Client: The target is an RNase H type-1 domain-containing protein from Mesangiospermae.

Target sequence: MALAARPLDSKYMTFIIEFDGASKENPEKAGAGAVLRTIDGNMLSRVREGLGIATNNVAEYRALILGMKYGLKKGFQQIQVQGDSRIVCMHVQELWQTKYPNMVDLCKEAKRLNNMFLSFKISHVLREFNSDADAQANLAVNLPAGEVYECGEFC

Starting nanobody, numbered sequentially along the chain: EVQLVESGGGLVQAGGSLRLSCAASGFTFTDYIMDWYRQAPGKQRVVVASIFTPRSIYYSNSVKGRFTISRDNAKNTVYLQMNSLKPEDTAVYYCAALDLNTAAGIGLLYWGQGTQVTVSS

Consultant: All structures and binding effects discussed here are computed rather than measured.

Client: Does Y58Q damage binding to the target?

Consultant: It does; predicted binding suffers badly. The binder's Tyr58, in CDR2, rests against target Asn115. With glutamine there, the nanobody has no reliable placement, so the value of the aromatic ring is only an inference. The starting design remains the running best.

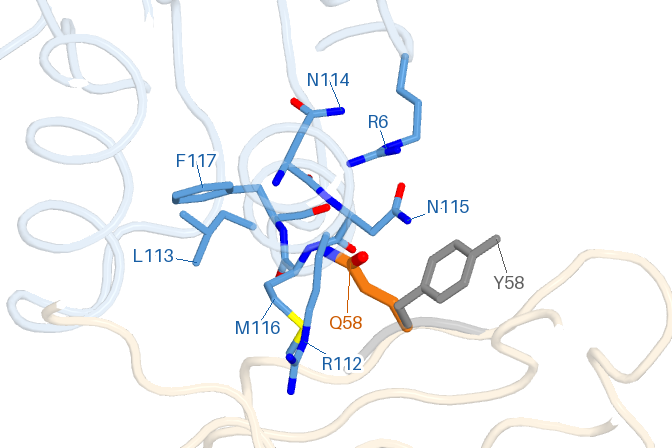
Y58Q laid onto the earlier pose near target Arg112, Asn115 and Met116, with the old side chain gray, the new one orange and target residues blue. These views use one predicted model apiece and draw its polar contacts as dashes; some don't hold up in repeat predictions, and the text doesn't count them.

Client: Compared with the running best, does L98Q improve binding?

Consultant: Yes, modelled binding improves, and this becomes the running best. In CDR3, Leu98 lay against target Arg112, whereas Gln98 hydrogen-bonds to target Lys69 and Glu109 and packs against the lysine. A polar side chain probably suits this charged helical patch. The binder's Ala103 also gains contacts with target Arg62 and Ile65, and its Ile106 with target Leu106.

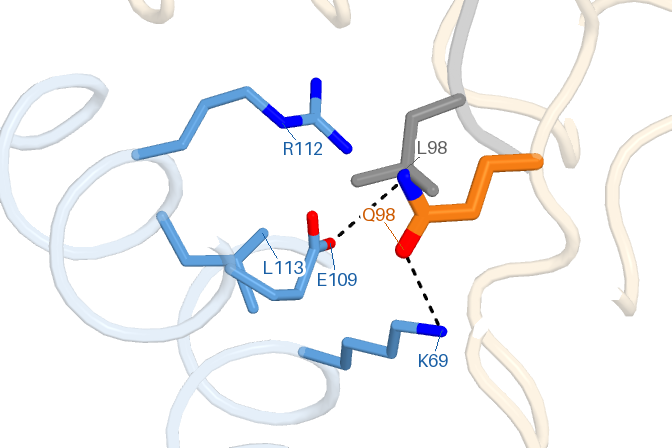
L98Q beside target Lys69, Glu109 and Arg112.

Client: Will A103Y let the binder engage the target more strongly?

Consultant: No, far less strongly, according to the prediction. In CDR3, Ala103 nestles against target Arg62, Ile65 and Leu66, its backbone hydrogen-bonding to Glu49 and Arg62. Tyrosine instead contacts target Glu49, Tyr70, Lys73 and Val148, while the binder's Thr102 and Ala104 lose hydrogen bonds. The ring seems too bulky for the original seat.

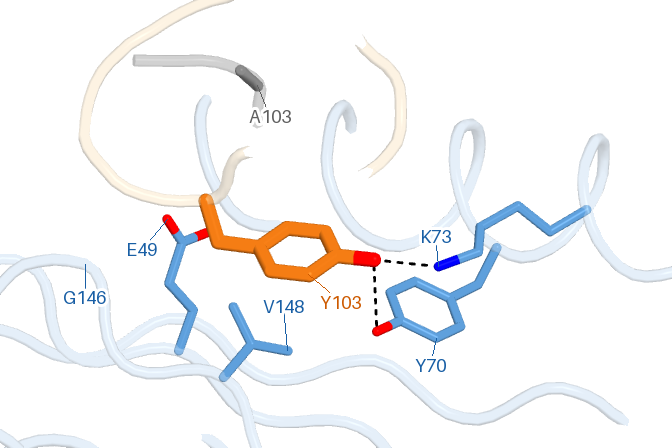
A103Y, with the old binder laid onto the new pose, near target Glu49, Tyr70, Lys73 and Val148.

Client: Characterise the effect of I51M+Q98E+N101R on binding.

Consultant: Very favourable: predicted binding improves greatly, and all three substitutions enter the running best. The binder's Glu98 replaces glutamine's hydrogen bonds with salt bridges to target Lys69 and Arg112, though it sits near the negative Glu109. At CDR3 position 101, a hydrogen bond to target Lys73 gives way to a backbone bond with Tyr70. CDR2 residue 51 only grazes target Met116 either way, and the binder's Ala104 and Ile106 each lose a contact. The salt bridges are a plausible cause, but this trial cannot apportion credit.

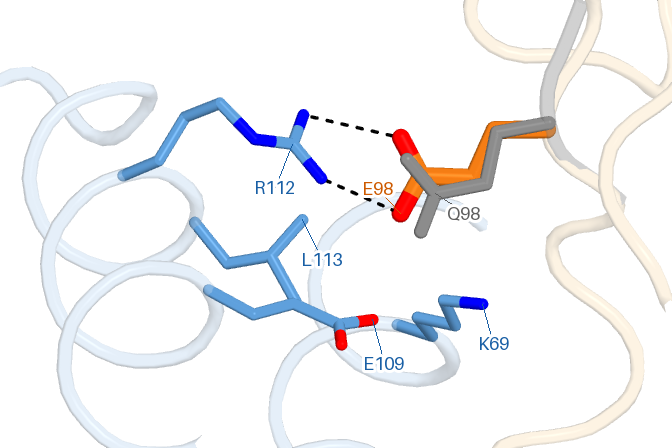
Q98E among target Lys69, Glu109 and Arg112.

Client: Assess whether Y58F damages binding.

Consultant: It doesn't; computed binding is stable, and the running best keeps Tyr58. Both rings lie against target Arg112 and Asn115. Set beside the glutamine result, this suggests that the ring matters and the hydroxyl is dispensable.

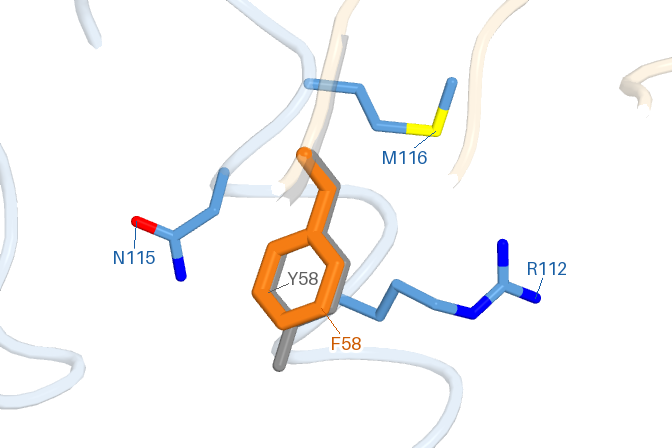
Y58F beside target Arg112, Asn115 and Met116.

Client: Does the M51I version bind better than the running best?

Consultant: No, predicted binding is on a par, so the binder retains Met51. Either residue merely brushes target Met116. The earlier joint gain therefore probably comes from binder position 98, position 101 or both.

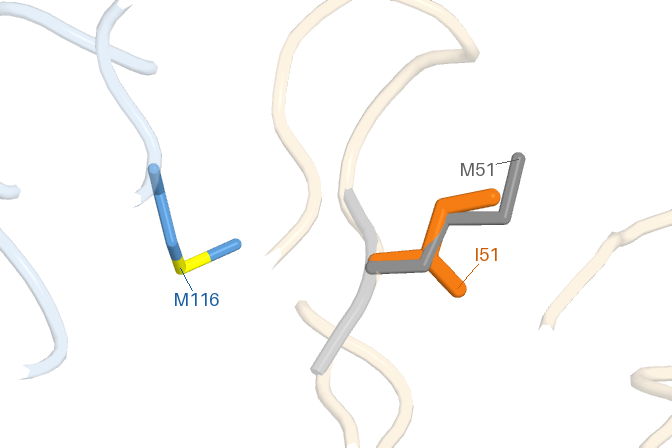
M51I near target Met116.

Client: Will A103T make the binder hold more strongly?

Consultant: No, about as strongly in the model, and Ala103 stays. Threonine preserves alanine's contacts and adds hydrogen bonds to target Glu49 and Arg62, while the binder's Ile106 gains packing. A modest side chain evidently fits, although the contacts don't explain why these additions bring no benefit.

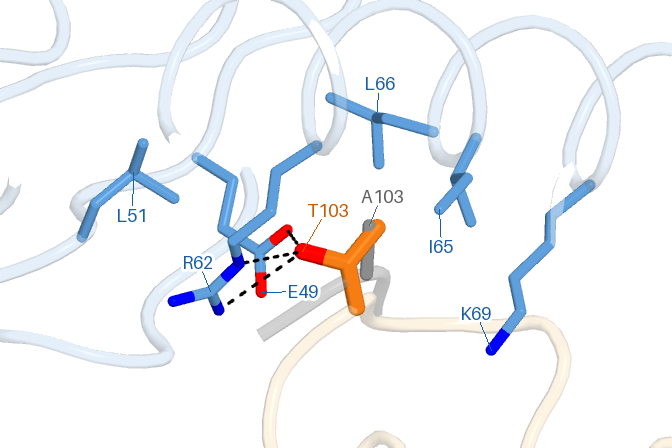
A103T among target Glu49, Arg62, Ile65 and Leu66.

Client: What is the effect of M51I+E98D+R101N?

Consultant: Unfavourable: predicted binding suffers. The binder's Asp98 keeps both salt bridges but no longer packs against target Lys69. Its Asn101 retains the backbone bond to target Tyr70 and adds a hydrogen bond to Lys73, and its residue 51 remains peripheral. Aspartate's shorter reach may be responsible, but so may the loss of arginine.

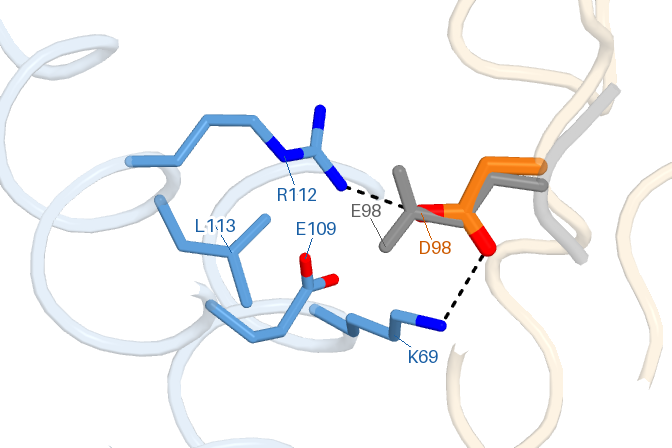
E98D beside target Lys69, Glu109 and Arg112.

Client: Does T53N+R55D+R101N harm binding?

Consultant: It does; binding is expected to fall sharply. In CDR2, residue 53 makes no lasting contact before or after, and Asp55 hydrogen-bonds to target Gln77, which Arg55 only skimmed. The binder's Asn101 bonds to target Lys73, losing the backbone link to Tyr70. These contacts hardly explain so large a drop. Removing two arginines may matter, but neither is isolated here.

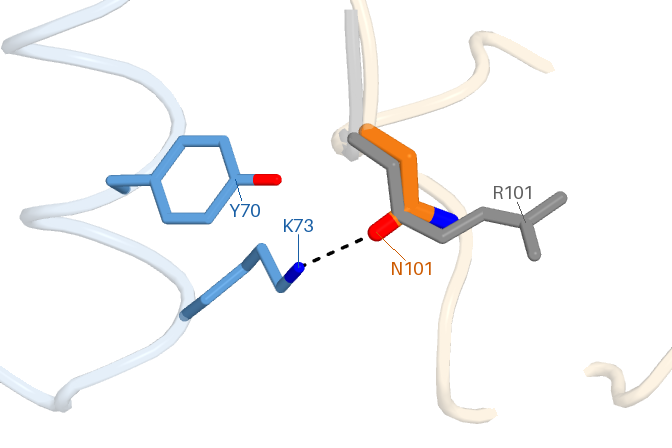
R101N near target Tyr70 and Lys73.

Client: Against the running best, is binding improved with E98M?

Consultant: No, modelled binding declines. Methionine lies against target Lys69, Glu109 and Arg112 but cannot form glutamate's salt bridges. The binder's Leu100 also loses touch with target Leu72, while its Ala104 regains a backbone bond to target Arg62. This single substitution suggests that packing is no match for charge pairing here.

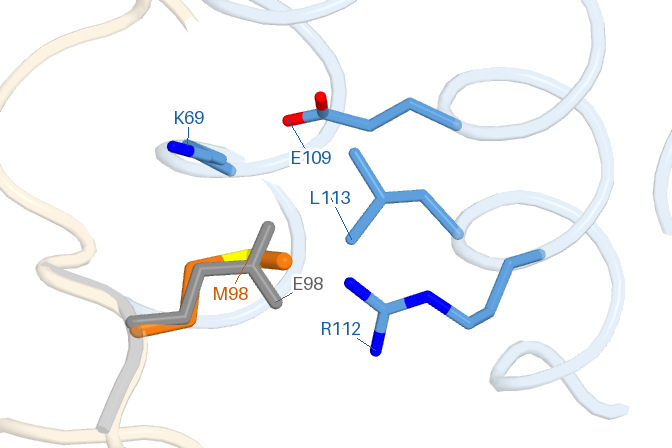
E98M among target Lys69, Glu109 and Arg112.

Client: Will T102I strengthen engagement with the target?

Consultant: No, it is predicted to weaken it. In CDR3, Thr102 hydrogen-bonds to target Glu49 and makes a backbone bond with Lys69; isoleucine keeps only the latter. The neighbouring Ala103 loses its backbone bond to target Arg62, though the binder's Ile106 now meets that arginine. Threonine's hydroxyl probably helps position the loop.

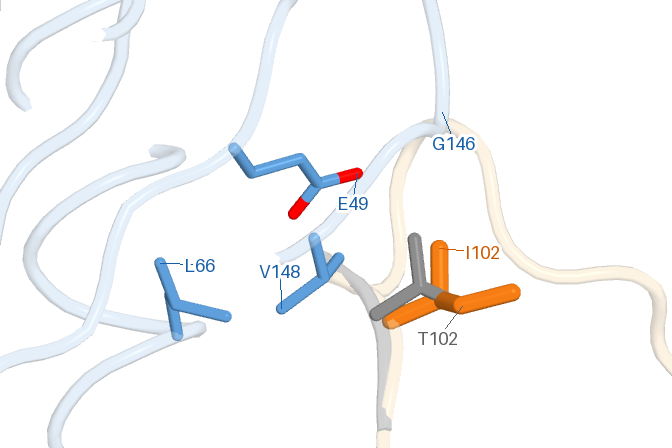
T102I near target Glu49, Leu66 and Val148.

Client: Characterise what M51I+E98L+R101T does to binding.

Consultant: Very unfavourable: computed binding suffers greatly. The running best has salt bridges from its Glu98 and a backbone bond from its Arg101, but this variant cannot be placed with confidence, so its contacts are unknown. Leucine cannot pair with the target's charges, which may contribute alongside the change at binder position 101.

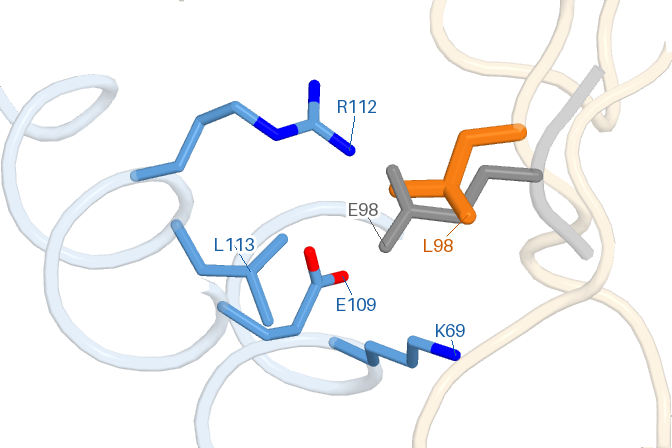
E98L with target Lys69, Glu109 and Arg112.

Client: Assess whether F52L impairs binding.

Consultant: It doesn't; predicted binding holds steady, and the running best keeps Phe52. Both CDR2 side chains rest on target Leu72, so hydrophobic contact appears sufficient without an aromatic ring.

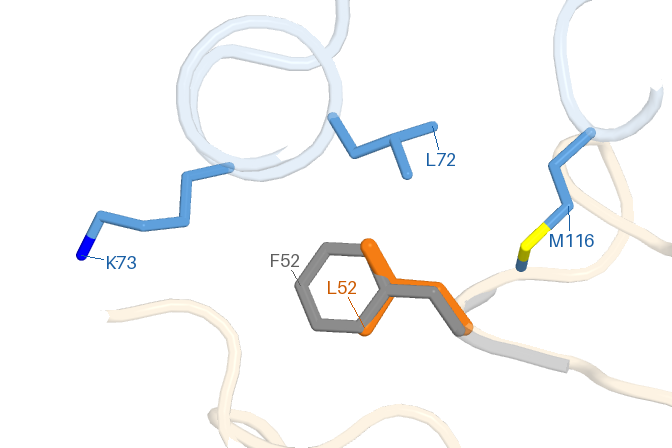
F52L beside target Leu72, Lys73 and Met116.

Client: Does S50G+F52H+A104K improve on the running best?

Consultant: No, modelled binding declines steeply. In CDR2, Ser50 hydrogen-bonds to target Arg112 and packs against Met116; glycine loses the bond and most of that packing. The binder's His52 scarcely reaches target Leu72, and its Lys104, like the alanine before it, makes only glancing contact. The CDR2 losses offer a likely explanation, though no substitution can be blamed individually.

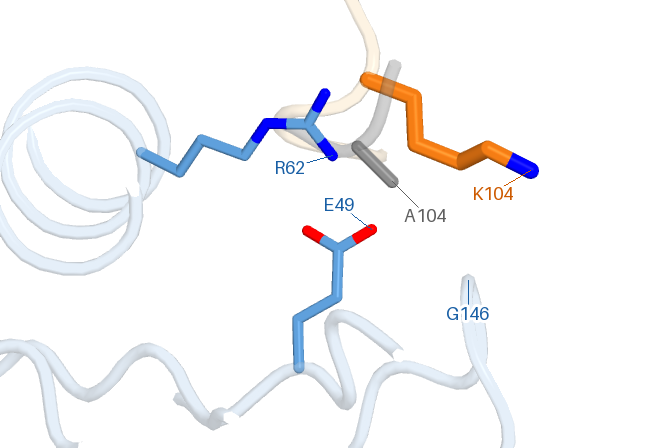
A104K near target Glu49, Arg62 and Gly146.

Client: Will A104D let the binder engage more strongly?

Consultant: No, about as strongly by prediction, so it is not carried forward. In CDR3, Ala104 brushes target Glu49 and Arg62, and aspartate brushes only Arg62. The binder's Arg101 and Ala103 each lose a backbone bond, and the contacts don't show why that costs so little.

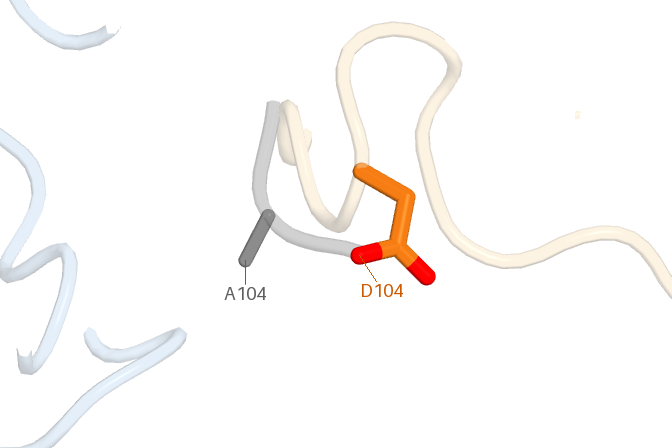
A104D, with the old binder laid onto the new pose and no target residue close enough to be drawn.

Client: Which design ranks best overall?

Consultant: The one from the fourth trial, which differs from the start by I51M+L98E+N101R. It is predicted to bind far better than the start, with a confidently modelled interface.

Final sequence: EVQLVESGGGLVQAGGSLRLSCAASGFTFTDYIMDWYRQAPGKQRVVVASMFTPRSIYYSNSVKGRFTISRDNAKNTVYLQMNSLKPEDTAVYYCAAEDLRTAAGIGLLYWGQGTQVTVSS

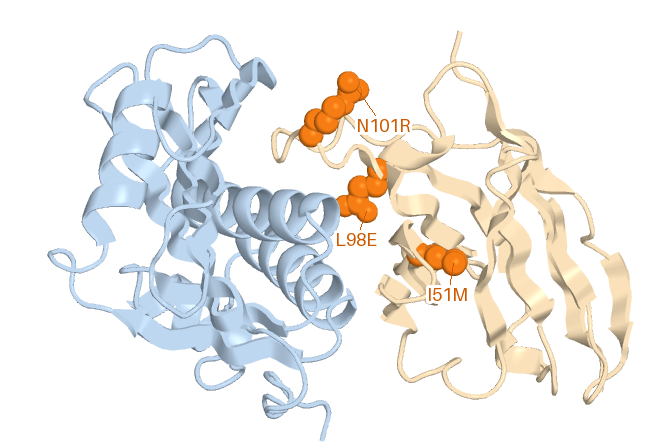
The whole final complex, with the target pale blue, the binder pale orange and side chains that differ from the start as orange spheres.

Client: What does this target want from a binder?

Consultant: In CDR3, the predictions favour glutamate at 98, bridging target Lys69 and Arg112; threonine at 102, bonding to target Glu49; and a small residue at 103, alanine or threonine, against the target helix bearing Arg62, Ile65 and Leu66. The binder's Leu100 adds packing around target Leu72. Its Arg101 belongs to the best combination, although its own contribution is unresolved.

In CDR2, they favour an aromatic ring at 58, against target Arg112 and Asn115, and accept phenylalanine or leucine at 52. The binder's Ser50, Ile33 and Asp35 support the interface around target Arg112 and Met116, though none is varied alone. Binder positions 51 and 104 show some tolerance.

The predictions argue against glutamine at binder position 58, a hydrophobic residue at 98 or 102, and a bulky ring at 103. They also discourage the combinations that disturb the binder's Ser50 and Phe52 together or remove both its Arg55 and Arg101.